# Minibinder design against a bacterial DUF924 domain-containing protein

Target sequence: MEVGKRVEEILDFWFSEKDAAGQATARKLWYRPDPGFDQEIRGQFLNDTKLAAAGKRDEFSKTARGALALILLLDQFPRNLFRDTARAFATDGKARATAEQALENGFDQALPPVERSFFYLPYMHSENPADQQKCIALFEANGNATSLDYAKRHAEIIERFGRFPHRNSILGRKSTKEELAFLKRPDSGF

Starting binder, the first template: MKELREKIVELFLDLEPEEAEEKAKEAVEEYNEENGMNLSFFVEYEEREIEGEKVRRIIFGFGENS

Folding the sequences together gives this model.
């Protein structure tokens, strides 16, 4: 397998929307469930996602772009592929470990702002309060107003409940009375 | 931005979804004028079953227009 070629295929897919200068821009499909988009990921990258989970894509992490592609396979693609199942979250720990090593190597700083943000999302997805604080610090230093606001929203939930209540039914966790009340509010989801 | 989010939450708690969405868009436009921002607003509706109870979940957020 040509590692560099596969890395670029993954990144070209995820960051396919560009501005006039050729820089990646946010895609609406990242934020809204779309069965067609999910099927594109399944058809092209399901095997890579499985292999990444099995530790058979770890060589990707040797470069900044490779590490980013690996993080997408561990943090983002499972959320598209395995919606509403525990499997969507199963490799979050490995995604955070990959991100931590990438940050130690300065790999986030080697990439443009939109791509850079995805090195930080594994921390945002953590139920650990320390990871949430790290996420805020990273977006304070490297993000924009909306990215920082999303990081603060996630951190507020973890500060209040110690976990993400919207995952409770998926993970077979019984919600507390307070979590059930929260889940019925408009501000409970992203 | 937290105050803007809280205002929008109150709109969706107090009003029917269509009216709440209209007023939320107005609040975002006012916030943009007052703060020199160019936020876009999105809302999604999702039906979920939460521990045996059907709940219509409201997911909203802000983007920055380039």
């Amino acid at each position: 397998m040509e590692v560099g070629k596969r890395v670029e295929e993954i990144l070209d897919f995820w960051f396919s929307e560009k501005d006039a200068a050729g820089q990646a821009t946010a895609r609406k499909l990242w934020y809204r469930p779309d069965p067609g988009f999910d099927q594109e990921i399944r058809g092209q990258f399901l095997n890579d996602t499985k292999l990444a989970a099995a530790g058979k894509r770890d060589e990707f992490s040797k470069t900044a772009r490779g590490a980013l592609a690996l993080i997408l396979l561990l943090d983002q693609f499972p959320r598209n592929l395995f919606r509403d199942t525990a499997r969507a979250f199963a490799t979050d720990g490995k995604a955070r470990a990959t991100a931590e090593q990438a940050l130690e190597n300065g790999f986030d700083q080697a990439l443009p702002p939109v791509e850079r943000s995805f090195f930080y999302l594994p921390y945002m997805h953590s139920e650990n309060p320390a990871d949430q604080q790290k996420c805020i610090a990273l977006f304070e230093a490297n993000g924009n107003a909306t990215s920082l606001d999303y990081a603060k929203r996630h951190a507020e939930i973890i500060e209040r409940f110690g976990r993400f209540p919207h995952r409770n039914s998926i993970l077979g966790r019984k919600s507390t009375k307070e979590e059930l009340a929260f889940l019925k509010r408009p501000d409970s989801g992203f | 931005m937290k105050e803007l989010r809280e205002k929008i939450v109150e709109l969706f708690l107090d009003l029917e979804p269509e009216e709440a969405e209209e007023k939320a868009k107005e609040a975002v436009e006012e916030y943009n004028e007052e703060n020199g921002m160019n936020l876009s607003f999105f809302v999604e509706y999702e039906e979920r079953e939460i521990e045996g109870e059907k709940v219509r979940r409201i997911i909203f957020g802000f983007g920055e227009n380039s």

All structures and effects here come from computational prediction, and none has been confirmed by experiment.

## 1. R5N/L13Y

In the binder's first helix, R5 forms salt bridges with target D149 and E156 and lies against R153, while L13 rests on target P186. Computed for R5N/L13Y: much weaker binding. The mutant has no reliable pose. Losing the charge pairs is a plausible cause, though the larger tyrosine may contribute.

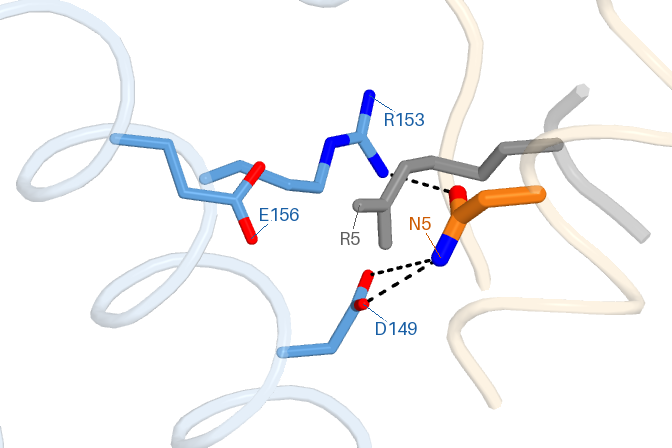
R5N near target D149, R153 and E156, with the old side chain gray, the new one orange and target residues blue. Dashes in these pictures mark polar contacts in a single prediction; only those that persist from model to model count as bonds in the text.

## 2. G61E

Binder G61, in the second strand, only grazes target Y150 and R153. If the binder takes on G61E, its engagement is predicted to suffer. The glutamate meets target Y31, and binder M1 gains target T146, but binder I59 loses target F190. A charged side chain may fit poorly among these aromatic rings.

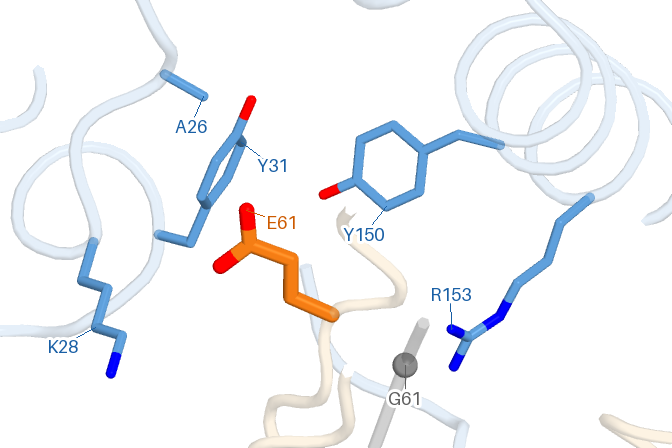
G61E with target A26, K28, Y31, Y150 and R153.

## 3. E53S

Binder E53, in the second strand, pairs with target K184. At a glance, the prediction for E53S looks binding-neutral, and the template stays. Serine makes no lasting contact, and the salt bridge from binder E44 to target R32 also disappears. Both pairs appear dispensable, perhaps because water competes for them.

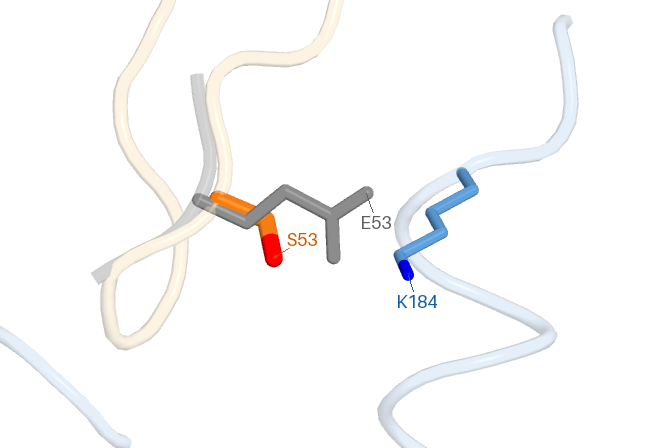
E53S beside target K184.

## 4. R48Q/I59T

On the binder's strands, R48 pairs with target D84, and I59 lies against target G189 and F190. R48Q/I59T probably leaves predicted binding about as tight, and is not kept. Q48 loses its partner and the E44 bridge to target R32 lapses, but T59, branched like isoleucine, retains both contacts.

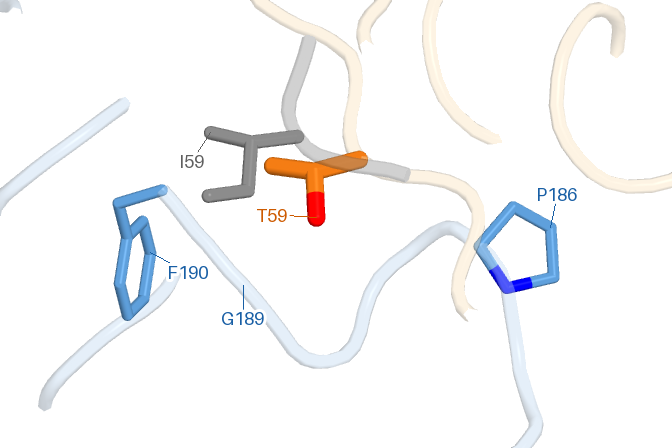
I59T with target P186, G189 and F190.

## 5. R5E/F60L

Binder R5 bridges target D149 and E156, and F60, in the second strand, sits on target P186. Computed for R5E/F60L: far weaker binding. No dependable pose emerges. Glutamate would face acidic partners, and leucine removes a ring from the proline. Either could matter, but both mutants lacking R5 fare badly.

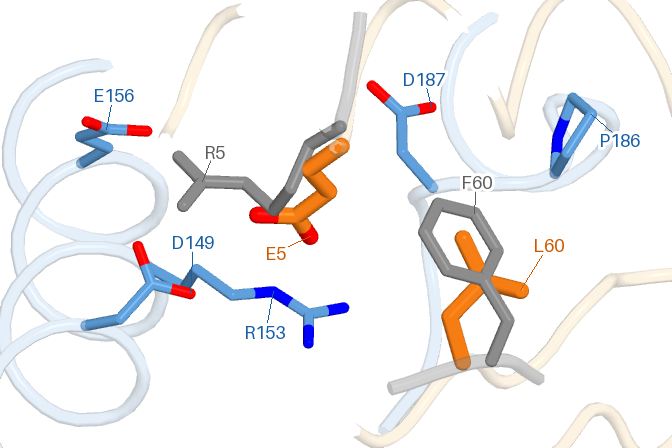
R5E/F60L laid onto the template's pose, with target D149, R153, E156, P186 and D187.

## 6. E51M

Binder E51, in the loop between the strands, hydrogen-bonds to target S175, including its backbone, and touches L180. With E51M, engagement is expected to be impaired. The pose becomes uncertain, possibly because a long, greasy side chain suits this partly polar site poorly.

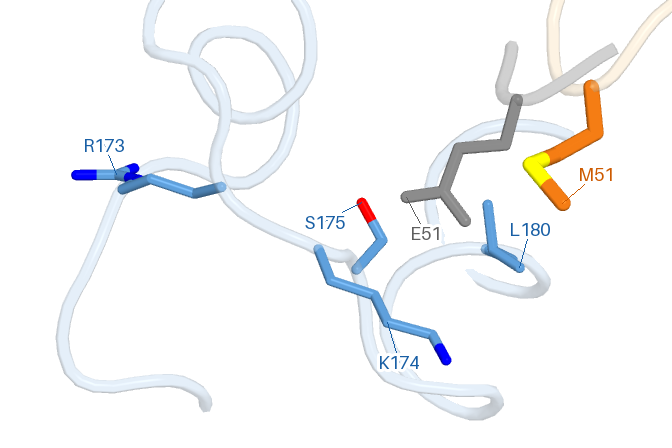
E51M near target R173, K174, S175 and L180.

## 7. E51S/I59K

Binder E51 contacts target S175 and L180, while I59 covers target G189 and F190. In the prediction, E51S/I59K seems binding-neutral, so the template stands. S51 merely brushes L180, while K59 lies against F190 and hydrogen-bonds to its backbone. Either a small polar residue suffices at 51, or the new bond compensates.

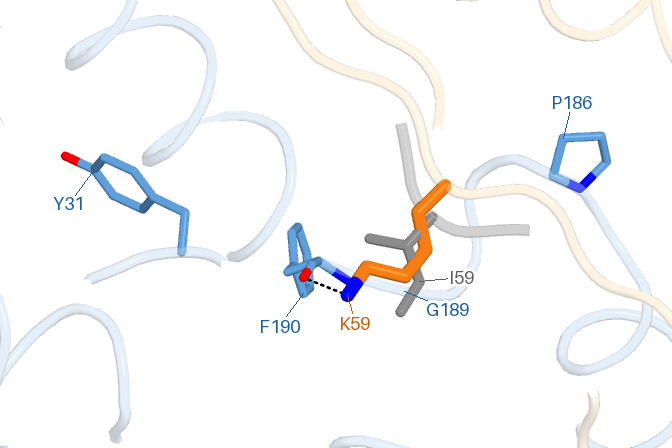
I59K with target Y31, P186, G189 and F190.

## 8. I50V

Binder I50, in the first strand, leans on target L183. I50V is predicted to bind about as tightly, and is not adopted. Valine preserves the hydrophobic contact. Binder R57 and F60 gain target G189 and D187, respectively, while E51 releases target S175, suggesting that those hydrogen bonds are not essential.

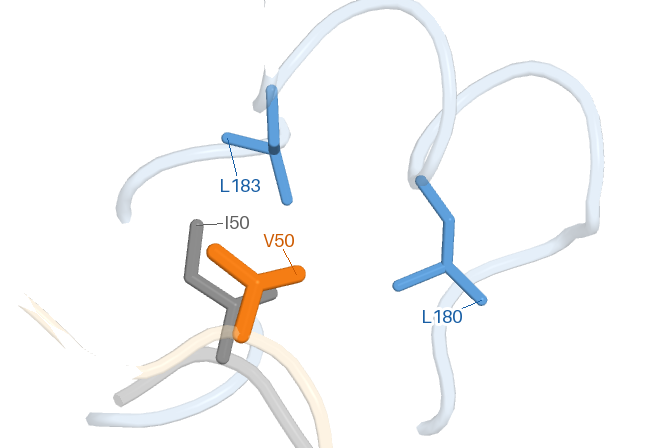
I50V with target L180 and L183.

## 9. M1Y

The binder's N-terminal M1 rests on target A145 and D149. Computed for M1Y: weaker binding. The mutant cannot be placed with confidence. A rigid ring may fit against this target helix less easily than flexible methionine.

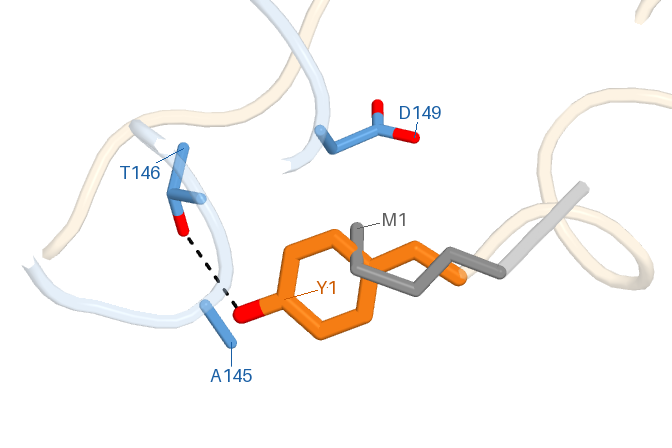
M1Y near target A145, T146 and D149.

## 10. G63I

Binder G63, in the second strand, makes only faint contact with target T146. If the binder takes on G63I, its modelled engagement is enhanced, and this mutant becomes the template. Isoleucine settles against target K28 and Y31, probably burying nonpolar surface that glycine cannot reach. Binder M1, E44 and E51 also gain target T146, P33 and K174, respectively.

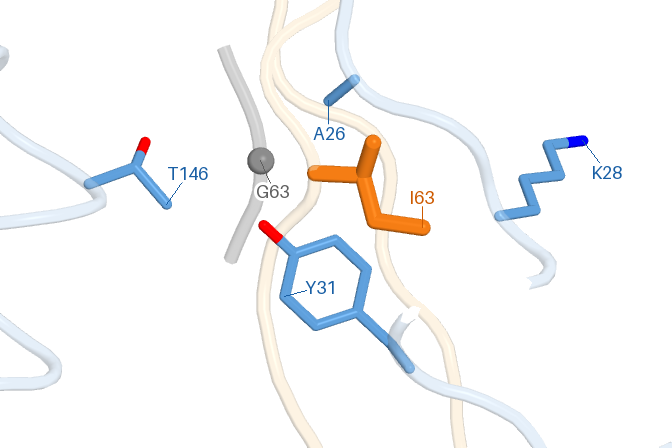
G63I with target A26, K28, Y31 and T146.

## 11. M1Y/F42D

Binder M1 touches target A145, T146 and D149, while F42, in the first strand, lies on target Y31 and R32. By prediction, M1Y/F42D seems to hurt binding badly. There is no trustworthy pose. M1Y was already unfavorable alone, and replacing a hydrophobic ring with a short acid may deepen the loss.

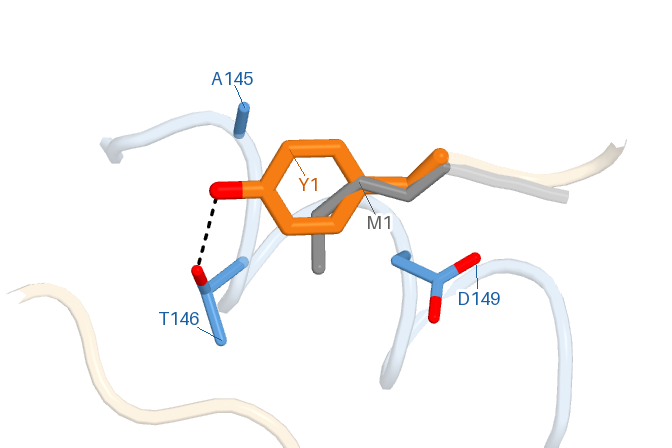
M1Y near target A145, T146 and D149.

## 12. L13F/F42Y

Binder L13 contacts target P186, and F42 contacts target Y31 and R32. L13F/F42Y probably binds less tightly, according to the prediction. F13 spans target R185 and P186, while Y42 keeps Y31, loses R32 and hydrogen-bonds to target Y150. These contacts do not clearly explain the decline.

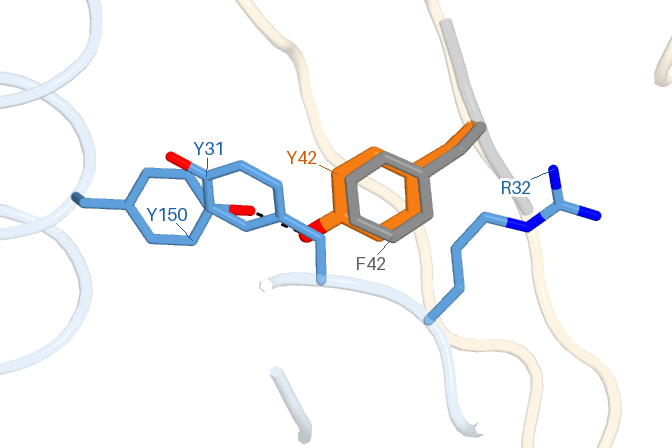
F42Y with target Y31, R32 and Y150.

## 13. E22K/E44H

Binder E22, in the second helix, has no persistent target contact, while E44, in the first strand, touches target P33 and forms a salt bridge with R32. Computed for E22K/E44H: tighter binding, making this the new template. K22 remains off the interface, and H44 lies against R32 and P33 without the bridge. Binder F42 loses target R32, and E51 no longer nestles against target K174 and S175. The histidine ring may suit this surface, or the shift in overall charge may help; neither change is isolated.

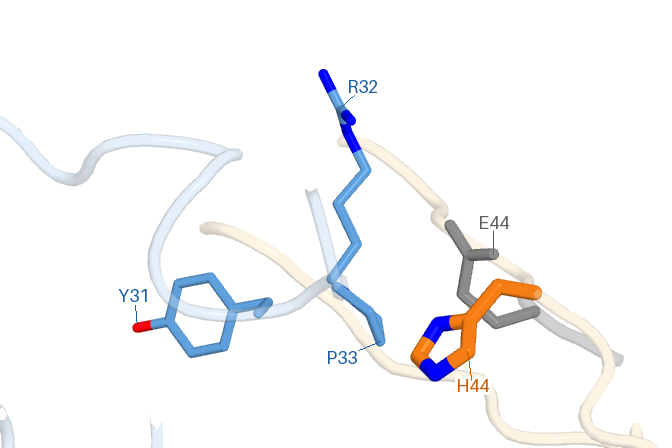
E44H with target Y31, R32 and P33.

## 14. R48N/E51R

Binder R48 pairs with target D84, while E51 pairs with target K174, bonds to the S175 backbone and touches L180. With R48N/E51R, predicted engagement is impaired. N48 has no steady partner, and R51 keeps only L180. Since an earlier mutant tolerated losing R48, the likelier cause is a long, positive side chain near K174.

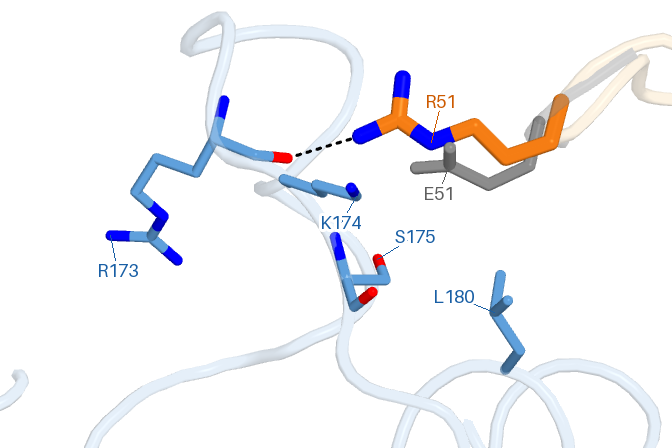
E51R near target R173, K174, S175 and L180.

## 15. E46K

Binder E46, in the first strand, just skims target P33. E46K looks binding-neutral in the prediction and is not carried forward. Lysine forms a salt bridge with target D84, again suggesting that pairing with this aspartate is worth little.

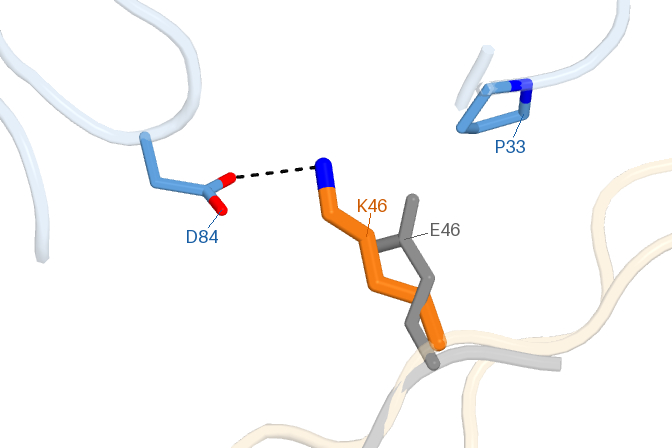
E46K with target P33 and D84.

## 16. M1Q/M37Y

Binder M1 lies along target A145, T146 and D149, and loop residue M37 scarcely reaches A145. M1Q/M37Y is expected to bind about as tightly, leaving the template unchanged. Q1 hydrogen-bonds to T146 and keeps D149, while Y37 rests on A145. Binder E51 regains its close fit to target K174 and S175, and the F62 backbone bonds to target Y150. Flexible glutamine seems acceptable at position 1, although Y37 could mask a cost.

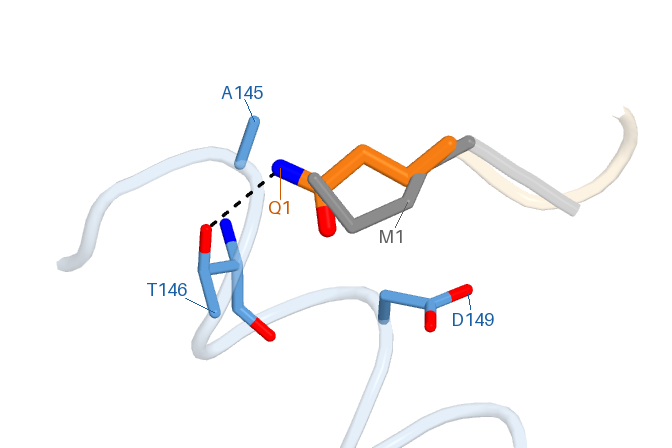
M1Q with target A145, T146 and D149.

## 17. F42L/I58T

Binder F42 sits against target Y31, and I58, in the second strand, against target P186. Computed for F42L/I58T: tighter binding, so both changes enter the template. L42 reaches target K28 as well as Y31, and T58 retains P186. Leucine may fit better beside binder I63, but threonine's share cannot be separated.

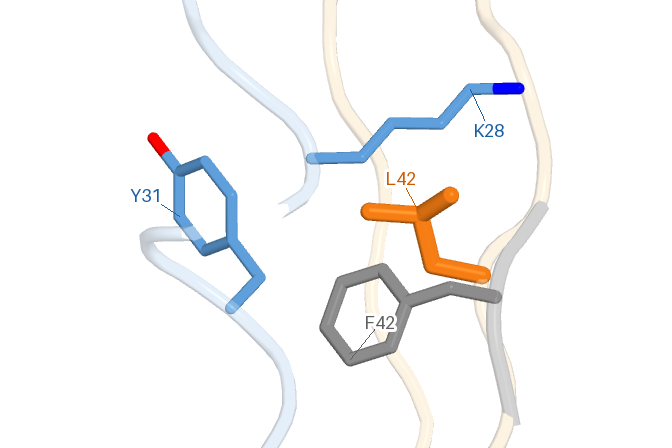
F42L with target K28 and Y31.

## What the predictions favor

The best design carries E22K/F42L/E44H/I58T/G63I. It has a confidently modelled interface and is predicted to bind far better than the starting binder.

Final sequence: MKELREKIVELFLDLEPEEAEKKAKEAVEEYNEENGMNLSFLVHYEEREIEGEKVRRTIFGFIENS

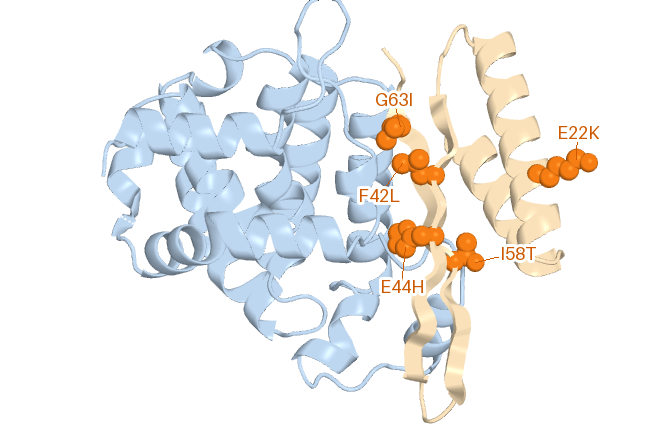
The final complex, with the target pale blue, the binder pale orange and side chains that differ from the start as orange spheres.

The predictions favor aliphatic side chains at binder positions 42 and 63, beside target K28 and Y31, with histidine at 44 against target R32 and P33. Only I63 is shown to help on its own.

They also favor keeping binder R5 opposite target D149 and E156, and a largely hydrophobic cover over target P186, supplied by binder V9, F12, L13, T58 and F60. Changes at 5, 13 and 60 came only in pairs, so their individual importance is uncertain. The backbones of binder F60 and F62 add hydrogen bonds to target R153 and Y150.

Binder position 1 seems to need a flexible side chain, and 51 an acidic or small polar one. Position 50 accepts isoleucine or valine, 59 tolerates polar replacements, and salt bridges to target D84 and K184 appear optional.

The clearest binder changes to avoid are tyrosine at 1, methionine at 51 and glutamate at 61. Paired changes also argue against removing R5, aromatics at 13, aspartate or tyrosine at 42, and arginine at 51.